Designing a minibinder against a Streptomyces glyoxalase

This site poses a problem of mixed chemistry. Exposed methionines and tryptophans lie close to arginines and glutamates, so a binder must cover greasy surface while accommodating charged groups. The target is a glyoxalase from an unclassified Streptomyces, possibly one domain of it, and the binder is a helical protein of 64 residues. All structures and outcomes here come from computation, not measurement, and real binding may differ.

Target sequence: MTIRRIVHNEQVESEEGMATSRDFYGLLGFEEVMHMGWVMTMASPSNPTAQISFFTEERTAPVVPDLSVEVEDVDAVYAQVVASGADVVRELRDEEWGVRRFFVRDPNGRVVNVLSHQR

Starting binder: MTIKEELYKALRKYIEKNPEALAEAKKEGEEAFNELIETMVDNFLDIFEKETIKRLIKELEEKQ

A model of the two together, with the target as the first chain:
């Protein structure tokens, strides 16, 4: 089984927290490429896949995973996760846009989105 | 148009209307710019529910 990608997202408390995050990640070399009131994305122009997004509205609903892990074979991973007795908070299913995913709570209480792209 | 294609077009148009963001996004050429938008699209589709994606598309089209 192969991990292909990890996507990290940050929830922030307010627009003020978003601005503070913009300033900090700017020191690291990220540039703001999108800012829509409740969501902001920063990226590296020299490495376009190096991105991080910040959210203010998703503290209580809908469920926004704390991180996403793209795997080669989500069905195989799902079987192992279920067999382990882990807290599956959303069952494995296909989304209309070609993502097949489930959500599982890790030992620290974070929600992990485990997915594969349908070719 | 699929929801993925709608999101891509909405994000691309949004960035193209912001000269500073556009200049930075195109700093490494057209292929890098396309990859940046494709990555944004893939990341949002991985993270969000259908209704959240629809909301984002609508807000991007309203040019906010």
């Amino acid at each position: 089984m192969t991990i292909r990608r990890i996507v990290h997202n940050e929830q922030v408390e307010s627009e003020e927290g978003m601005a503070t995050s913009r300033d900090f990640y700017g020191l690291l070399g990220f540039e703001e490429v999108m800012h829509m009131g409740w969501v902001m994305t920063m990226a590296s122009p020299s490495n376009p896949t190096a991105q991080i997004s910040f959210f203010t509205e998703e503290r209580t609903a809908p469920v926004v995973p704390d991180l996403s892990v793209e795997v080669e074979d989500v069905d195989a991973v799902y079987a192992q996760v279920v067999a382990s007795g882990a807290d599956v908070v959303r069952e494995l299913r296909d989304e209309e846009w070609g993502v097949r995913r489930f959500f599982v709570r890790d030992p620290n209480g974070r929600v992990v989105n485990v997915l594969s792209h349908q070719r | 148009m699929t929801i993925k294609e709608e999101l891509y077009k909405a994000l691309r148009k949004y960035i193209e209307k912001n000269p500073e963001a556009l200049a930075e996004a195109k700093k490494e050429g057209e292929e890098a710019f396309n990859e940046l938008i494709e990555t944004m699209v893939d990341n949002f589709l991985d993270i969000f529910e259908k209704e959240t994606i629809k909301r984002l598309i609508k807000e991007l089209e309203e040019k906010q």

Mutations are always in the binder. Each variant is compared with its parent, the best design up to that point.

1. P19Y+T39I alters loop residue Pro19, which has no steady target contact, and Thr39 in helix 3, which touches target Thr49 and Gln51. Would you expect this to destabilise the complex? No, predicted stability stays about the same. Tyr19 hydrogen-bonds to target Glu32 and the His35 backbone, and Ile39 adds target Arg5 and Pro48. Extra contacts evidently need not bring a gain.

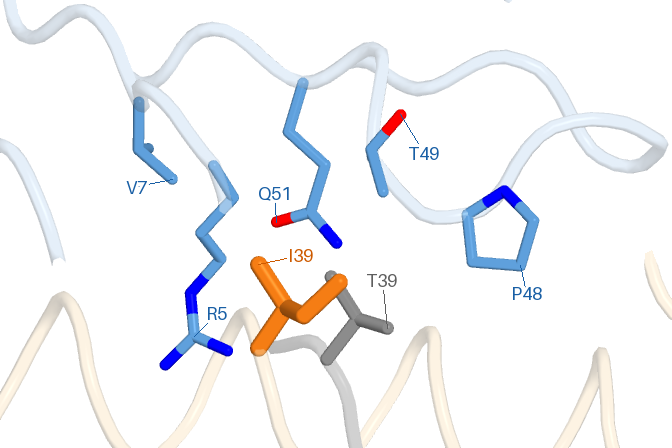
T39I beside target Arg5, Pro48, Thr49 and Gln51, with the old side chain gray, the new one orange and target residues blue. In every panel, a dashed line is a polar contact in that particular model; the text goes by what most predictions agree on, which may be fewer bonds.

2. D46E+E59F replaces Asp46 in helix 3, which forms a salt bridge with target Arg5, and Glu59 in helix 4, which hydrogen-bonds to target Trp38. Is binding diminished? Yes, it is predicted to be, and the variant cannot be placed reliably on the target. The longer Glu46 may fit poorly, or Phe59 may cost a useful hydrogen bond.

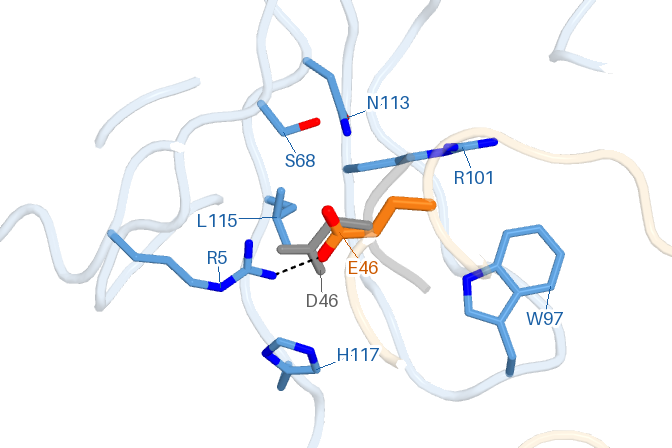
D46E with target Arg5, Arg101, Asn113 and Leu115.

3. E28Q+E49D changes Glu28 in helix 2, against target Ser46, and loop residue Glu49, which pairs with target Arg90, Arg93 and Arg101. Is binding better, or not? Not better; the prediction is essentially unchanged. Gln28 hydrogen-bonds to the target Pro45 backbone, while the shorter Asp49 loses the salt bridges. The two effects may cancel.

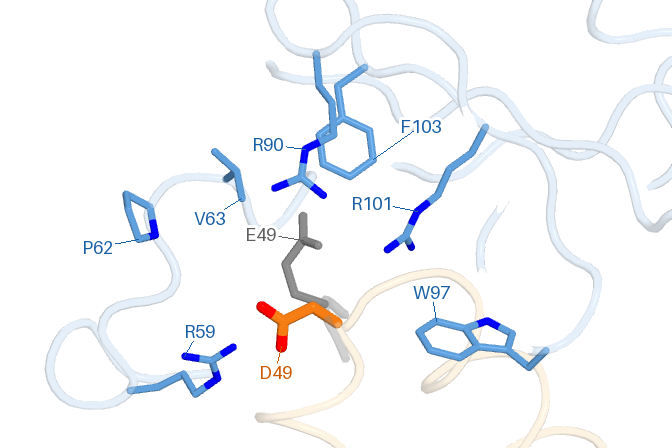
E49D with target Arg90, Trp97 and Arg101.

4. T39I+L56I revisits Thr39, beside target Thr49 and Gln51, and alters Leu56 in helix 4, which rests on target Trp38. Is this harmful or helpful? Neither, the prediction suggests. Ile39 adds target Pro48 and Ile56 adds target Met36, but binder Leu36 and Tyr14 let go of those same residues, so coverage may simply be redistributed.

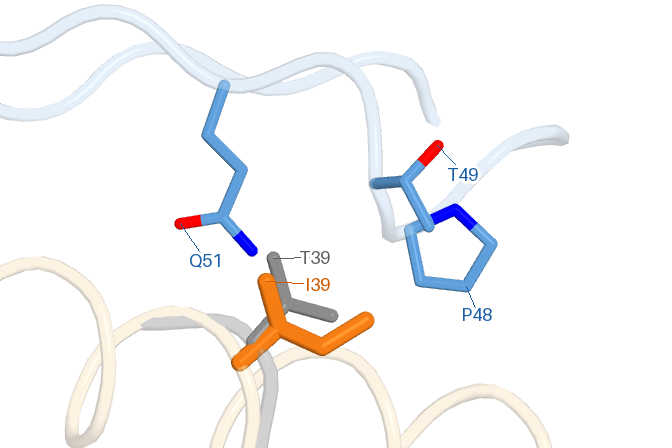
T39I with target Pro48, Thr49 and Gln51.

5. E24Q+L45I replaces Glu24 in helix 2, near the like-charged target Glu31, and Leu45 in helix 3, against target Trp97. Would you expect a less stable complex? No, its stability likely holds about level. Gln24 removes the charge clash and Ile45 adds target Val99, but binder Glu49 loses target Arg93, perhaps offsetting the benefit.

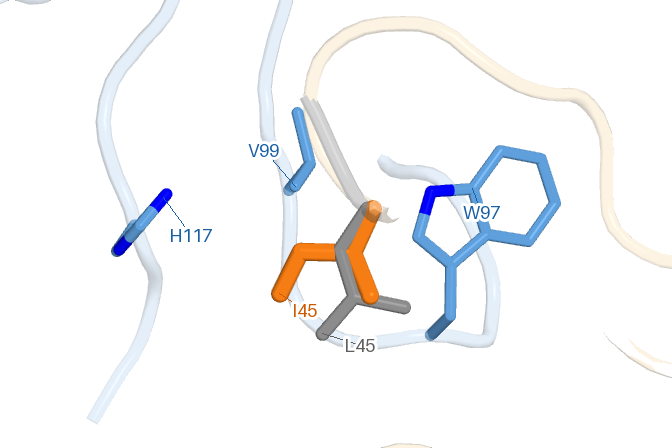
L45I with target Trp97 and Val99.

6. D46N+R55K changes Asp46, the partner of target Arg5, and Arg55 in helix 4, which lies on target Trp38. Is binding diminished? No, modelled binding is about as strong. Asn46 keeps only target Asn113, and Lys55 stays on the tryptophan. Binder Asp42 takes over the salt bridge to Arg5, which may explain why losing the charge is tolerated.

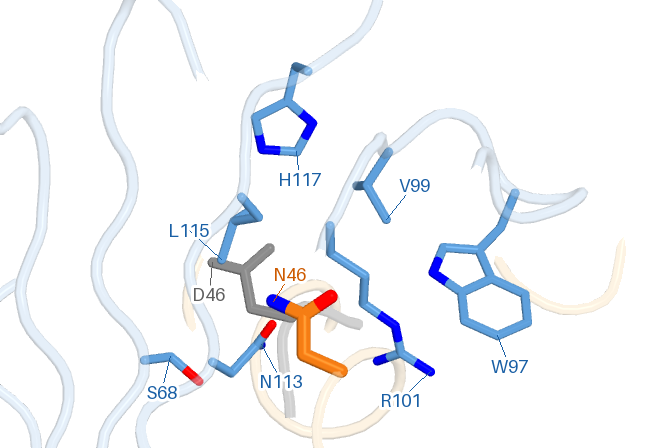
D46N with target Arg101, Asn113 and His117.

7. T39L+Q64H alters Thr39, next to target Thr49 and Gln51, and the terminal Gln64, which has no steady contact. Does binding improve, or not? It is predicted to stay much the same. Leu39 trades target Gln51 for Pro48, seemingly an even exchange, and His64 finds no lasting partner.

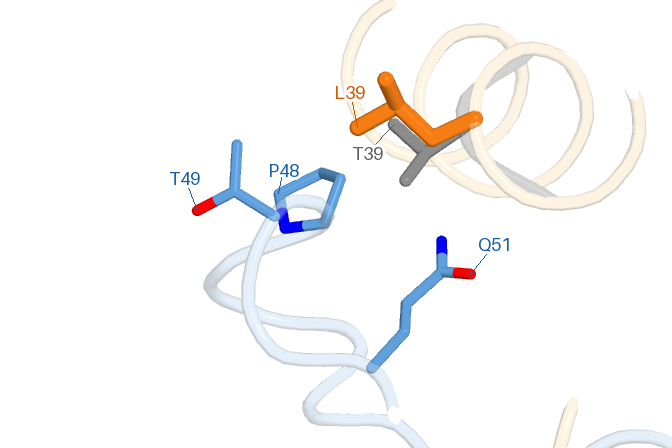
T39L with target Pro48, Thr49 and Gln51.

8. L56F+Q64W enlarges Leu56, on target Trp38, and the unengaged Gln64. Harmful or helpful? Neither, by the computed outcome. Phe56 spreads over target Met34, Met36, Trp38 and Val39, while Trp64 remains unengaged. This greasy patch seems to accept a ring without rewarding it, so the parent is still the starting design.

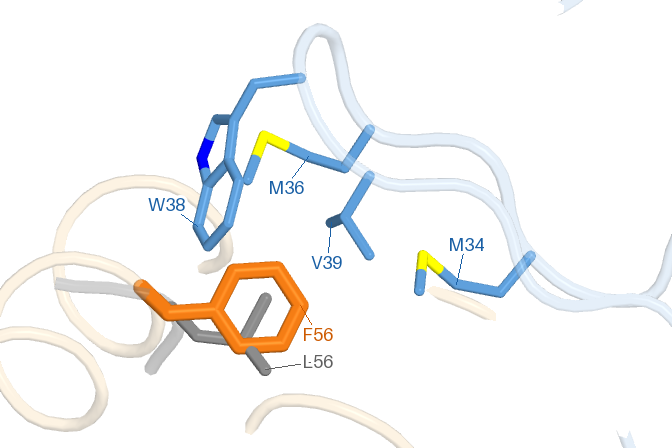
L56F with target Met34, Met36, Trp38 and Val39.

9. A32R+L36I changes two helix 3 residues: Ala32, which only grazes target Pro48, and Leu36, which touches target Val33 and Pro48. Would you expect this to destabilise the complex? No, the complex is likely stabilised, and this variant becomes the parent. Arg32 hydrogen-bonds to the backbone of target Pro45 and Ser46, and Ile36 sits against target Pro45 and Pro48. Arginine's reach and hydrogen-bond donors suit a loop's exposed carbonyls, though either mutation could supply the gain.

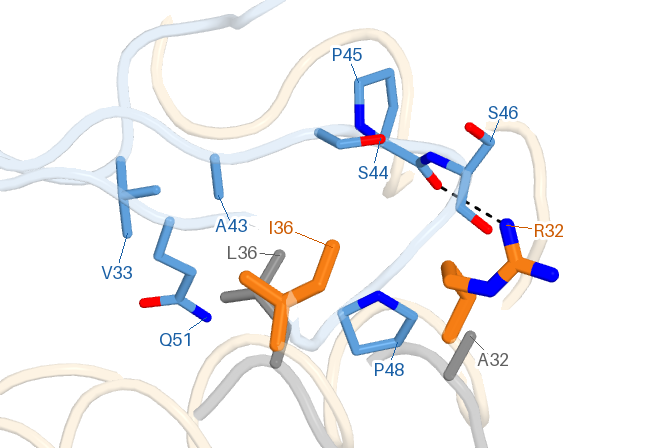
A32R+L36I with target Val33, Pro45, Ser46 and Pro48.

10. T39I+I47V alters Thr39, now touching target Pro48 and Gln51, and Ile47 in helix 3, against target Pro65. Is binding diminished? No, it is predicted to be enhanced, and both mutations carry forward. Ile39 adds target Thr49, and Val47 adds target Val7. Since T39I brought no gain in earlier pairings, the smaller valine or the new parent may be what matters.

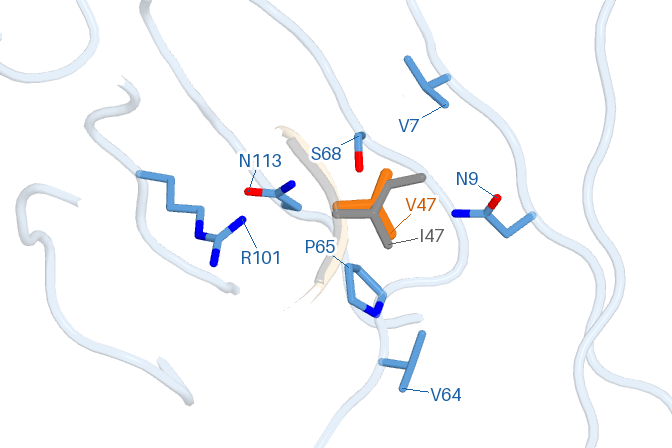
I47V with target Val7, Asn9 and Pro65.

11. F44L+E49D shrinks Phe44 in helix 3, which lies on target Met34 and Val39, and Glu49, the partner of target Arg90, Arg93 and Arg101. Is binding better, or not? Not; it is predicted to be worse. Leu44 only brushes the target, and Asp49 meets target Ala61 but forms no salt bridge. Both side chains probably fall short.

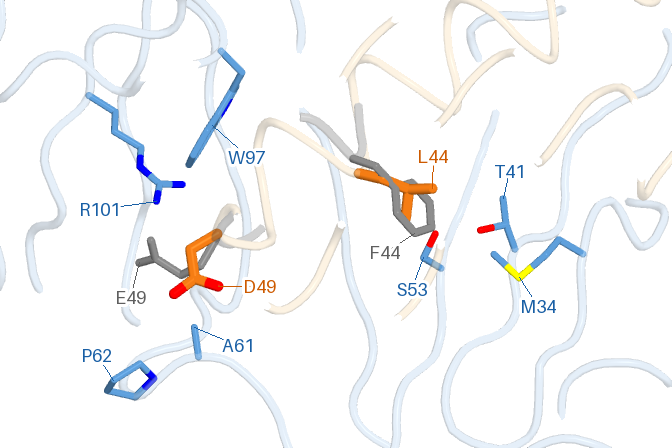
F44L+E49D with target Met34, Thr41, Ala61 and Arg101.

12. A21V+F44L changes loop residue Ala21, in faint contact with target Glu32 and Val33, and again Phe44, on target Met34 and Val39. Is this harmful or helpful? Harmful, according to the prediction. Val21 settles against target Val33, but Leu44 makes little contact and binder Met40 loses target Met34. Removing the ring may leave space that nothing here fills.

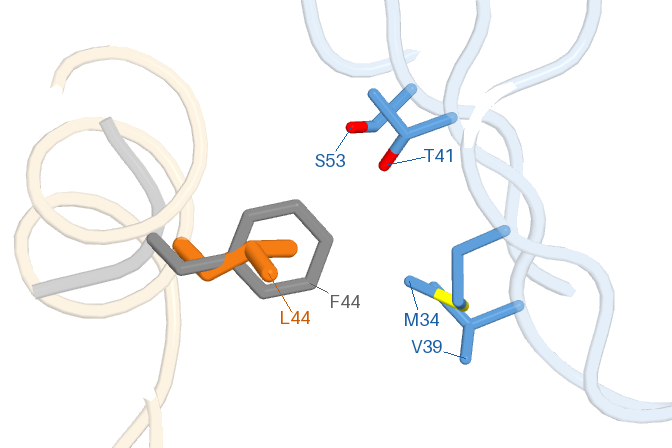
F44L with target Met34, Val39, Thr41 and Ser53.

13. R32V+L60D replaces Arg32, hydrogen-bonded to the target Pro45 backbone, and Leu60 in helix 4, against target Met36. Would you expect the complex to be destabilised? Yes, severely so in the prediction, and no dependable binding arrangement emerges. Valine's side chain cannot donate a hydrogen bond, and aspartate would bring charge to a greasy patch. Either could be responsible.

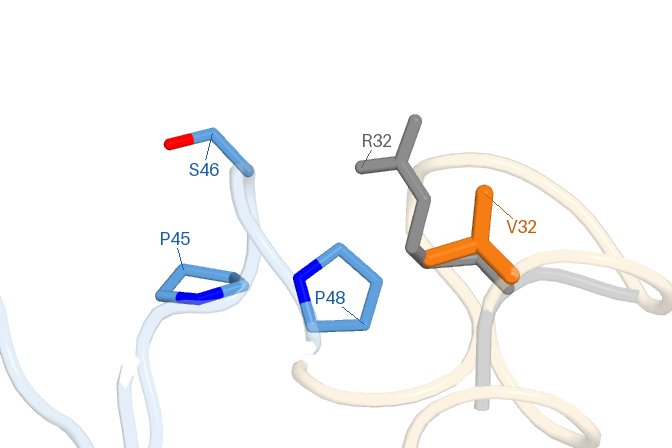
R32V laid onto the parent's pose, with target Pro45, Ser46 and Pro48.

14. I39T+E49D reverts Ile39, which touches target Pro48, Thr49 and Gln51, and shortens Glu49 at the arginine cluster. Is binding diminished? Yes, computed binding is weaker. Thr39 gives up target Thr49, and Asp49 again forms no salt bridge. Glutamate's extra carbon appears necessary for those bridges, although their loss was tolerated alongside E28Q and the reversion may share the cost.

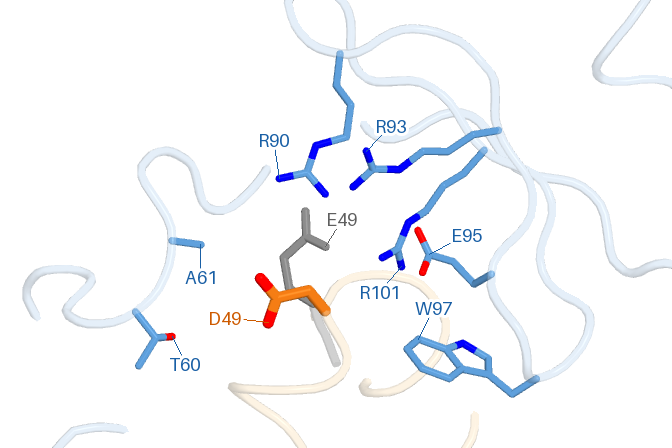
E49D with target Arg90, Arg93 and Arg101.

15. F44L+F48M replaces Phe44, on target Met34 and Val39, and loop residue Phe48, against target Val64. Is binding better, or not? It is predicted to be better, and this becomes the parent. Leu44 still makes only slight contact, but Met48 reaches target Trp38 and Phe55 while keeping the backbone hydrogen bond to target Arg101. F44L fared worse with other partners, so the flexible methionine may be the key, perhaps using room the leucine leaves.

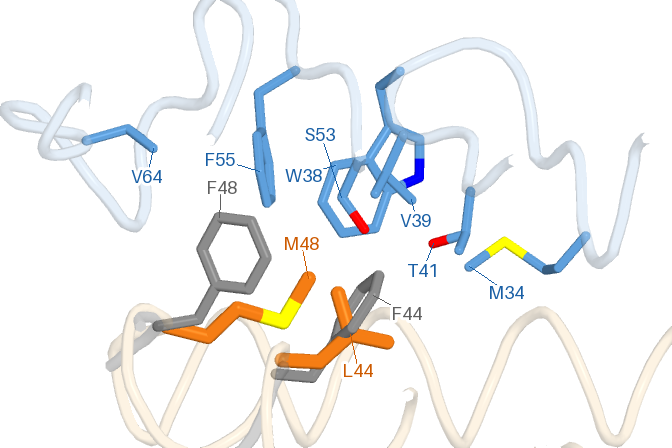
F44L+F48M with target Met34, Trp38, Phe55 and Val64.

16. I39F+K50H changes Ile39, against target Pro48, Thr49 and Gln51, and Lys50 in helix 4, which touches target Trp97 and forms a salt bridge with target Glu96. Harmful or helpful? Harmful, in the modelled complex. Phe39 loses target Gln51, and His50 retains only the tryptophan. The ring may be too bulky, or the largely neutral histidine a poor substitute for lysine.

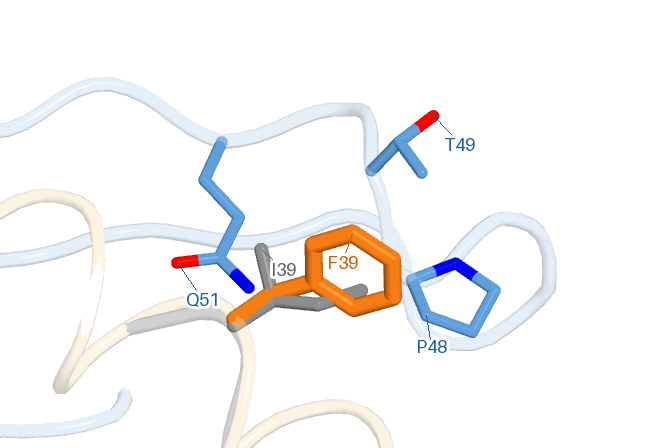
I39F with target Pro48, Thr49 and Gln51.

The best design is variant 15, which carries A32R+L36I+T39I+F44L+I47V+F48M and is predicted to bind far better than the start.

Final binder: MTIKEELYKALRKYIEKNPEALAEAKKEGEERFNEIIEIMVDNLLDVMEKETIKRLIKELEEKQ

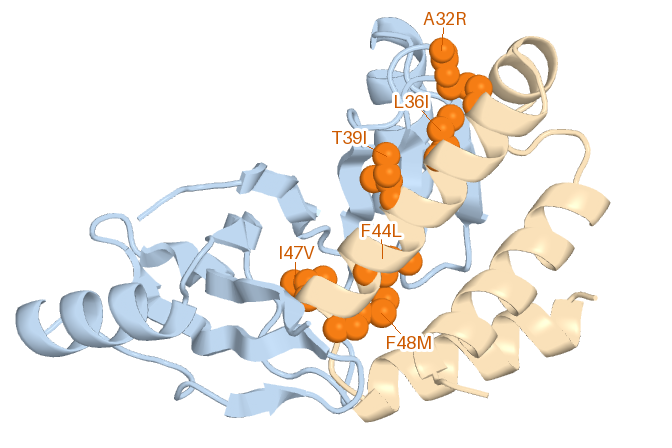
The final complex, with the target pale blue, the binder pale orange and side chains that differ from the start as orange spheres.

What does this target want from a binder? Because mutations came in pairs, the lessons are inferences. Along the target loop from Pro45 to Thr49, the predictions favor a long hydrogen-bond donor at binder position 32 and branched aliphatic side chains at 36 and 39. They favor valine at 47, near target Pro65, and methionine at 48, against target Trp38 and Phe55. Hydrophobic binder residues at 56 and 60 cover target Met34, Met36 and Trp38.

Among the charges, the predictions favor an aspartate within reach of target Arg5, as at binder position 46, glutamate at 49 for target Arg90 and Arg101, and lysine at 50 for target Glu96. They caution against shortening binder Glu49, lengthening Asp46, shrinking Phe44 without Met48, and placing a ring at 39 or 59 or an acid at 60.